# Mutations in a nanobody designed against a phosphotransferase

Target phosphotransferase: MFVITGIQASGKSTVAQLLAERLPRSVHVRGDGFRRMVVNGRADMTPTPSPEALDQLRLRHRLTATVSEGYTRAGFTVVAQDVILGEHLAEMVAMIKTRPLSVVVLAPRPEVVAEREAARGKNAYDAWAIQQLDHILRRQTPRIGLWLDTSDQTPAETVEDILAHAHSEP

Starting nanobody (numbered sequentially, not by an antibody scheme): QVQLQESGGGLVQAGGSLRLSCAASGNIRSTAVMGWYRQAPGKEREFVAAINDDGNTGYADSVKGRFTISRDNAKNTVYLQMNSLKPEDTAVYYCASFGSGYWGQGTQVTVSS

Co-folded model of the target and the binder:
Amino acid sequence: MFVITGIQASGKSTVAQLLAERLPRSVHVRGDGFRRMVVNGRADMTPTPSPEALDQLRLRHRLTATVSEGYTRAGFTVVAQDVILGEHLAEMVAMIKTRPLSVVVLAPRPEVVAEREAARGKNAYDAWAIQQLDHILRRQTPRIGLWLDTSDQTPAETVEDILAHAHSEP
Amino acid sequence: QVQLQESGGGLVQAGGSLRLSCAASGNIRSTAVMGWYRQAPGKEREFVAAINDDGNTGYADSVKGRFTISRDNAKNTVYLQMNSLKPEDTAVYYCASFGSGYWGQGTQVTVSS
């Protein structure tokens, strides 16, 4: 099983999809899909989240772990992808029973993330918010798994690095 | 675990100043981005200001130019200097550790007209 994390607009979804495409029986589990299933009462994450937003984020991570275990029991290799920062990364790893487990943290420079966000025409996060998310990633997230500076990589190059290091056990 | 303790709230006349303090203890790694929210009676909690451990700051538009956030990393303490206070600044002010979602107990600020 793979867990792909990083800040918003770090390329997680593209990398996770391409990685899953390189695997024989594979599933890409998108954490944002569970967020979008909430019709009423949705509390979205911000750089300064409400208690309810944090509760829903933890729920989303639990659902990701549960769905991933289901596909693993059915003989699929799962690539799970979400925004998993700070103490949430250790919590997520503790919830996952599947082994081997490869954790990958995409850590491009925050200015590269800001350029990518602006170029996509999405204004969900301004440059200041992106820098604070990067700060949380680098300063508060435990050093679990493979950390990649993807600033100067294509998604395909990133997938090759993940595959080359996937068997580096904790 | 992070524990956050606010101080410095009180009653002040419009146009006056207050300085809030927030002391952090416990897992200091979870304090890389710190700041303040406020909640007036019957209203939702709103963002006021934030600062990271490199001194980068952000402010809500309603307080920009009147409030200044700063931090002393050696003391693990964040400060909010509030100048030119208005009655609409009356609220409970909460210190927060951003990303990890730790909150202080809050400190009352009351601005009389």

All structures and binding outcomes described here were predicted by computation, not measured.

## N52->G

The N52->G mutant was predicted to be a far weaker binder than the starting design, the initial reference. In CDR2, N52 had hydrogen-bonded to target Q132 and rested against H135. Glycine removed the amide and added backbone flexibility, either of which might explain why the mutant found no reliable binding pose.

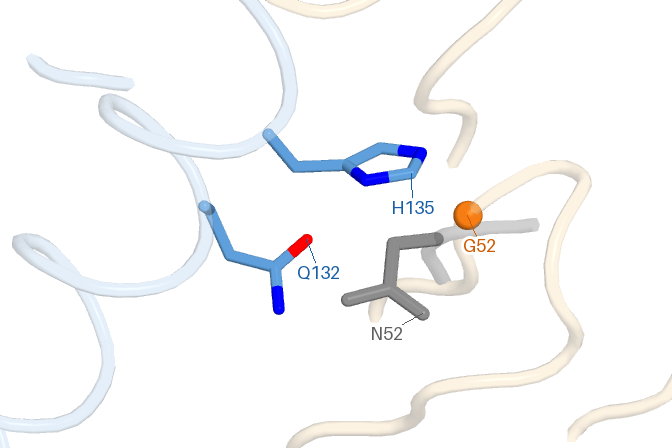
Binder mutation N52->G near target Q132 and H135, with the old side chain in gray, the new in orange and target residues in blue. Each close-up shows one of several predicted models, with close polar atoms joined by dashes; the text follows the consensus of the predictions, so the two can differ.

## F98->R

For F98->R, predicted affinity was far below that of the reference. F98, in CDR3, had only grazed target P47, I136 and Q140, yet the mutant could not be placed with confidence. A charged side chain may have been costly beside the nonpolar proline and isoleucine.

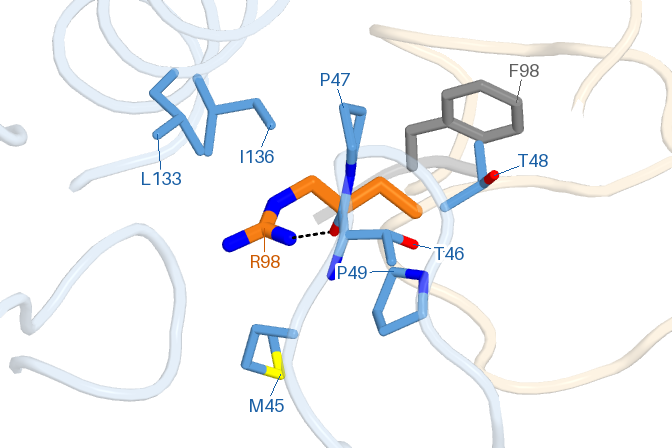
Binder mutation F98->R with target M45 to P49, L133 and I136.

## D54->G/T57->I/G58->I

Modelling D54->G/T57->I/G58->I suggested much poorer binding. In the reference CDR2, D54 lay against target H135 and formed a salt bridge with R139, the T57 backbone hydrogen-bonded to target W128, and G58 brushed the same tryptophan. The mutant had no dependable pose, and the loss could not be assigned to any single mutation.

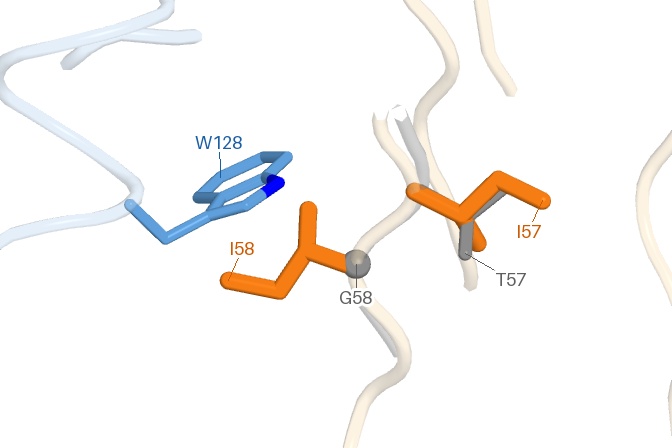
Binder mutations G58->I and T57->I beside target W128, superimposed on the earlier design's pose.

## A32->V/G99->F/S100->N

With A32->V/G99->F/S100->N engineered in, the nanobody was predicted to be a tighter partner for the target. In CDR3, G99 had made only glancing contacts, whereas F99 packed against target P47, Q132, L133 and I136 and formed a backbone-to-backbone hydrogen bond with P47. N100 hydrogen-bonded to target Q140, which S100 had merely approached. In CDR1, V32 lost the backbone hydrogen bond from A32 to Q140, but retained packing on target R139 and Q140 and added H135.

Covering a largely nonpolar patch with an aromatic ring was a plausible benefit, although the mutations were not tested separately. This mutant became the reference.

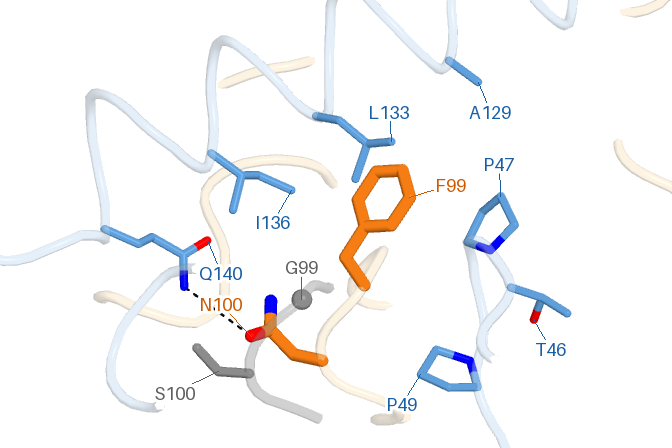
Binder mutations G99->F and S100->N with target T46, P47, P49, A129, L133, I136 and Q140.

## A50->V/F98->D/N100->Y

Edited by A50->V/F98->D/N100->Y, the nanobody was expected to bind much less strongly, and no convincing complex emerged. In the reference, A50 of CDR2 packed on target W128, F98 lay against target P47 and T48, and N100 bonded to target Q140. A charge at position 98 may again have been unfavorable, but added bulk at 50 or loss of the amide at 100 could also have contributed.

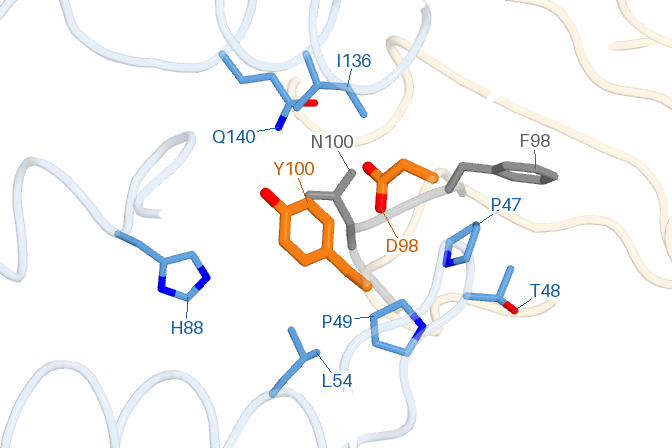
Binder mutations N100->Y and F98->D, superimposed on the earlier design's pose, with target P47, T48, P49, L54, H88, I136 and Q140.

## N52->E/T57->S

N52->E/T57->S severely impaired predicted binding and left the pose uncertain. Glutamate is longer than asparagine, is charged, and lacks a side-chain hydrogen-bond donor, so it may not have reproduced the bond from N52 to target Q132. T57 had bonded to target W128 through its backbone, which serine retains. Together with N52->G, this pointed to position 52 without isolating it here.

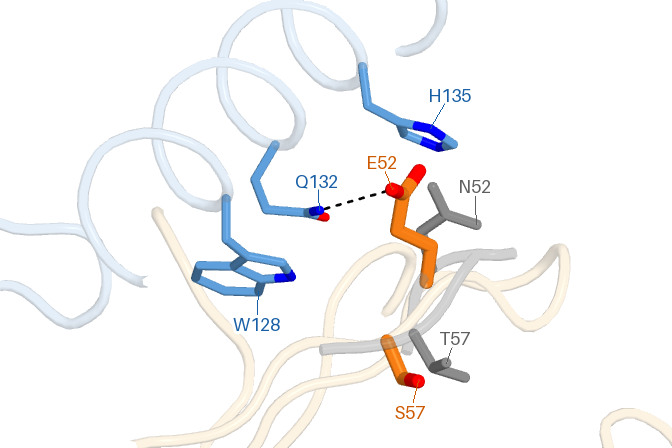
Binder mutations N52->E and T57->S with target W128, Q132 and H135.

## D53->W/D54->Q/N56->I

The D53->W/D54->Q/N56->I mutant was a far weaker binder than the reference in the predictions, with no trustworthy pose. D53 and D54 had formed salt bridges with target R139, D53 had also hydrogen-bonded to H135, and N56 had bonded to target W128 and Q132. Removing both negative charges and the N56 amide probably stripped too much polar complementarity from CDR2.

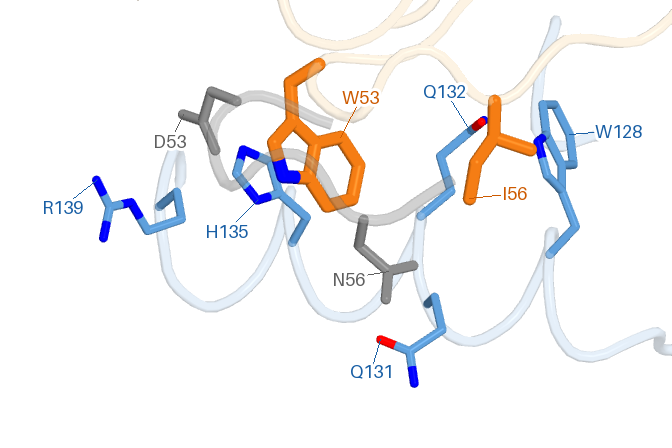
Binder mutations D53->W and N56->I with target W128, Q131, Q132, H135 and R139.

## F98->M

Computed affinity for F98->M was higher than for the reference. F98 had packed on target P47 and T48, whereas M98 only skimmed P47 and I136, so the contacts did not explain the gain. A flexible, uncharged chain may have fitted more easily beside F99, consistent with the poor results for mutants carrying arginine or aspartate here. The mutant became the reference.

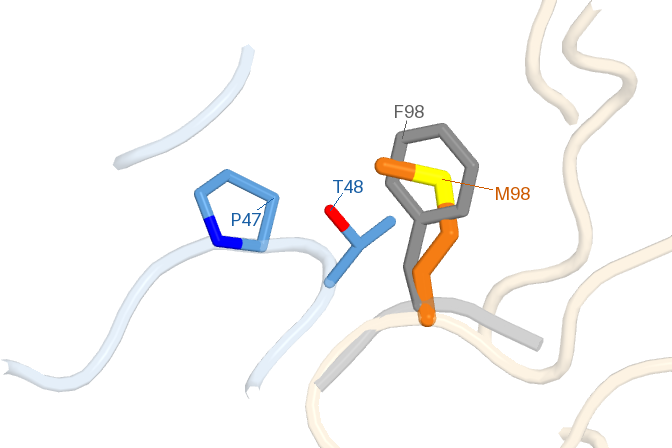
Binder mutation F98->M beside target P47 and T48.

## V32->P/N56->D

Calculations on V32->P/N56->D suggested poorer binding. V32 had packed across target H135, I136, R139 and Q140, but proline kept only Q140. D56 lost the hydrogen bonds that N56 had made to target W128 and Q132, and the bond from N100 to target Q140 also disappeared. Either mutation could have caused the decline.

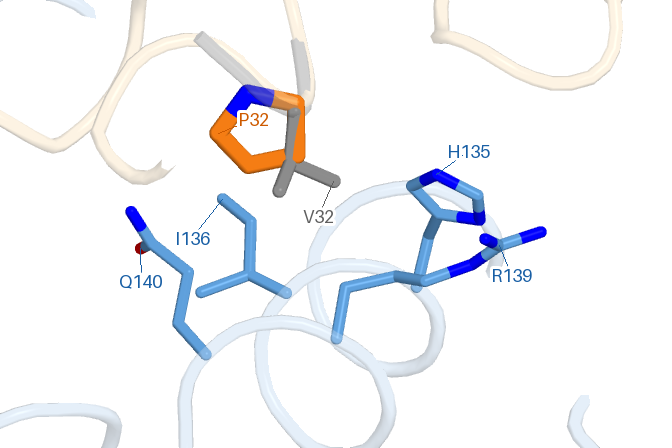
Binder mutation V32->P with target H135, I136, R139 and Q140.

## R29->K

With R29->K introduced, the nanobody was predicted to be an essentially unchanged partner. At this CDR1 position, both basic side chains made only marginal contact with target Q140, so there was apparently little to gain or lose. The reference retained R29.

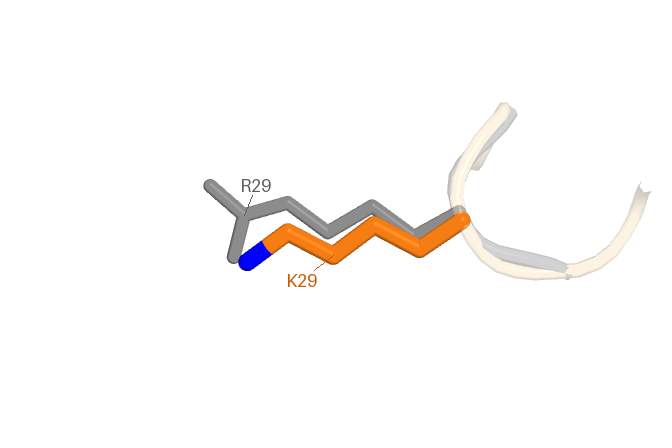
Binder mutation R29->K, with no target residue close enough to be drawn.

## V32->T/I51->A/D53->F

Carrying V32->T/I51->A/D53->F, the nanobody was expected to bind far less strongly. T32 gained a hydrogen bond to target Q140 but no longer packed on I136, and N100 lost its own bond to Q140. A51 gave up the faint contact of I51 with target W128. F53 packed on target H135 and R139 and bonded to H135 through its backbone, but could not form the salt bridge of D53. The new packing may not have offset that loss, although shrinking I51 could also have unsettled CDR2.

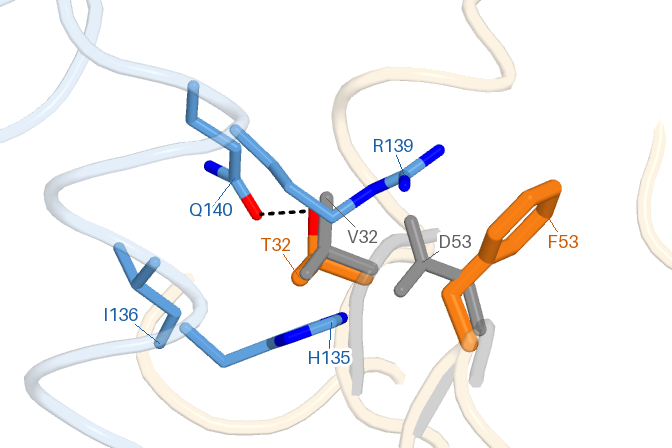
Binder mutations V32->T and D53->F with target H135, I136, R139 and Q140.

## S30->L/G58->I

S30->L/G58->I improved predicted binding. In CDR1, L30 packed on target E87 and Q140, where serine had only grazed Q140. I58 packed on target A124 and W128, a nonpolar surface that glycine could hardly cover. Elsewhere, binder V33 gained packing on W128, while binder M98 packed on target Y125 and framework Y37 hydrogen-bonded to it.

Hydrogen bonds from N56 to target Q132 and from the T57 backbone to W128 were lost, suggesting that broader packing outweighed them. Neither mutation was isolated, and both entered the reference.

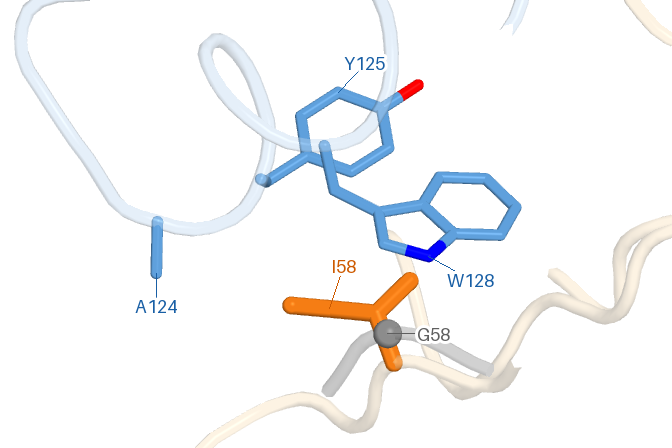
Binder mutation G58->I with target A124, Y125 and W128.

## N100->Q

The N100->Q mutant was modelled as a weaker binder than the reference. The longer amide still hydrogen-bonded to target Q140, but L30 no longer packed there. Binder R29 gained a salt bridge with target E87 and a backbone hydrogen bond to Q140. The contacts gave no clear explanation, though the extra methylene may have disturbed the fit around Q140.

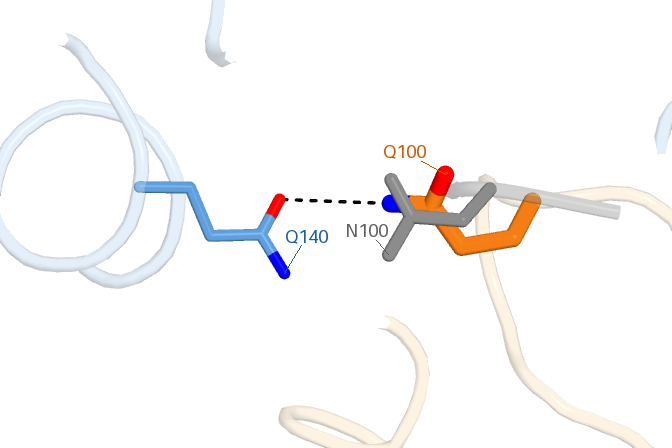
Binder mutation N100->Q beside target Q140.

## R29->Y/V32->D/F99->Y

Predicted affinity for R29->Y/V32->D/F99->Y fell far below that of the reference, and no pose was well supported. R29 had been peripheral, but V32 and F99 both packed on target I136, with F99 also covering P47, A129, Q132 and L133. Placing a carboxylate and a hydroxyl against these largely nonpolar surfaces may have been costly, although the individual effects were unresolved.

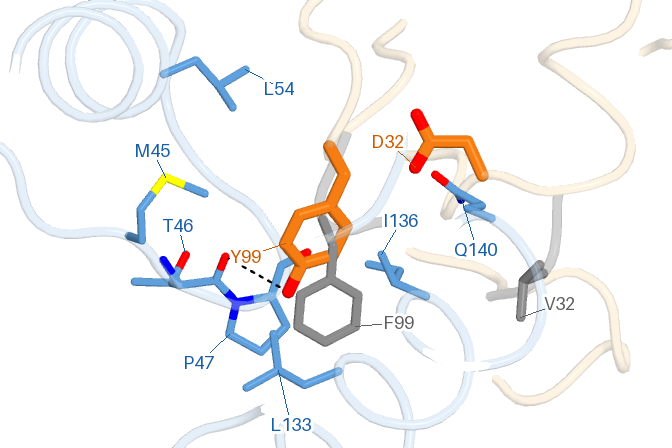
Binder mutations F99->Y and V32->D with target M45, T46, P47, L54, L133, I136 and Q140.

## D54->G/T57->I

Modelling D54->G/T57->I suggested essentially unchanged binding, and the reference was kept. G54 lost the salt bridge with target R139 and most contact with H135, perhaps tolerably because D53 remained. I57, like T57, only brushed target W128, while M98 gained packing on it. With I58 already present, this mutant contained all the mutations of the earlier D54->G/T57->I/G58->I mutant, so their predicted effect evidently depended on the rest of the binder.

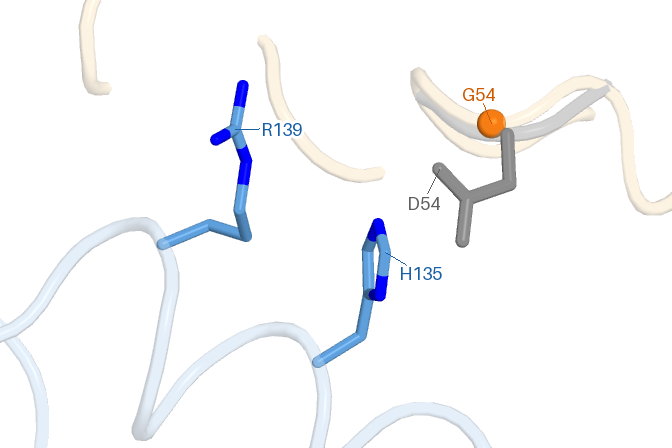
Binder mutation D54->G with target H135 and R139.

## N56->S

With N56->S in place, the target was predicted to find the nanobody about as tight a partner as before. N56 by now made little contact with target W128, and S56 formed a hydrogen bond to it. That bond may have offered little advantage over contact with water, and the mutation was not retained.

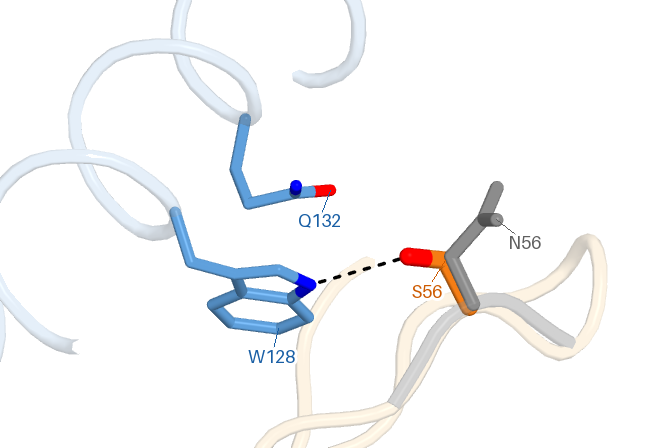
Binder mutation N56->S with target W128 and Q132.

## Final design and target preferences

The best design carried S30->L/A32->V/G58->I/F98->M/G99->F/S100->N. It had a confidently modelled interface and was predicted to bind far better than the starting nanobody.

Final sequence: QVQLQESGGGLVQAGGSLRLSCAASGNIRLTVVMGWYRQAPGKEREFVAAINDDGNTIYADSVKGRFTISRDNAKNTVYLQMNSLKPEDTAVYYCASMFNGYWGQGTQVTVSS

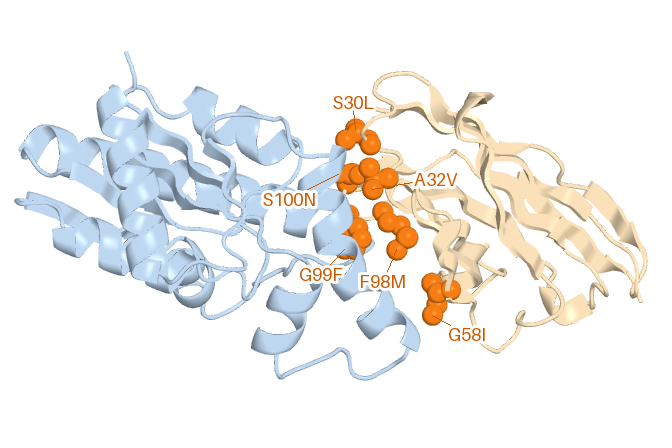
The final complex, with the target in pale blue, the binder in pale orange and side chains differing from the start as orange spheres.

The predictions favored nonpolar coverage of the target's helical surface from A124 to Q140 and the loop around P47. Binder F99 spanned P47, L133 and I136, V32 and V33 met I136, and A50 and I58 lay on W128. Binder L30 packed on E87 and Q140, while flexible M98 and framework Y37 and F47 engaged Y125. Support for several of these choices came only from combined mutations or modelled contacts.

The favored polar residues were short: N52 for target Q132, D53 for H135 and R139, and N100 for Q140. Binder positions 29, 54, 56 and 57 tolerated some changes, depending on context. The predictions argued against charge at binder position 98, replacement of N52 and lengthening of N100. Less directly, they disfavored loss of D53, proline or polar residues at 32, and tyrosine at 99.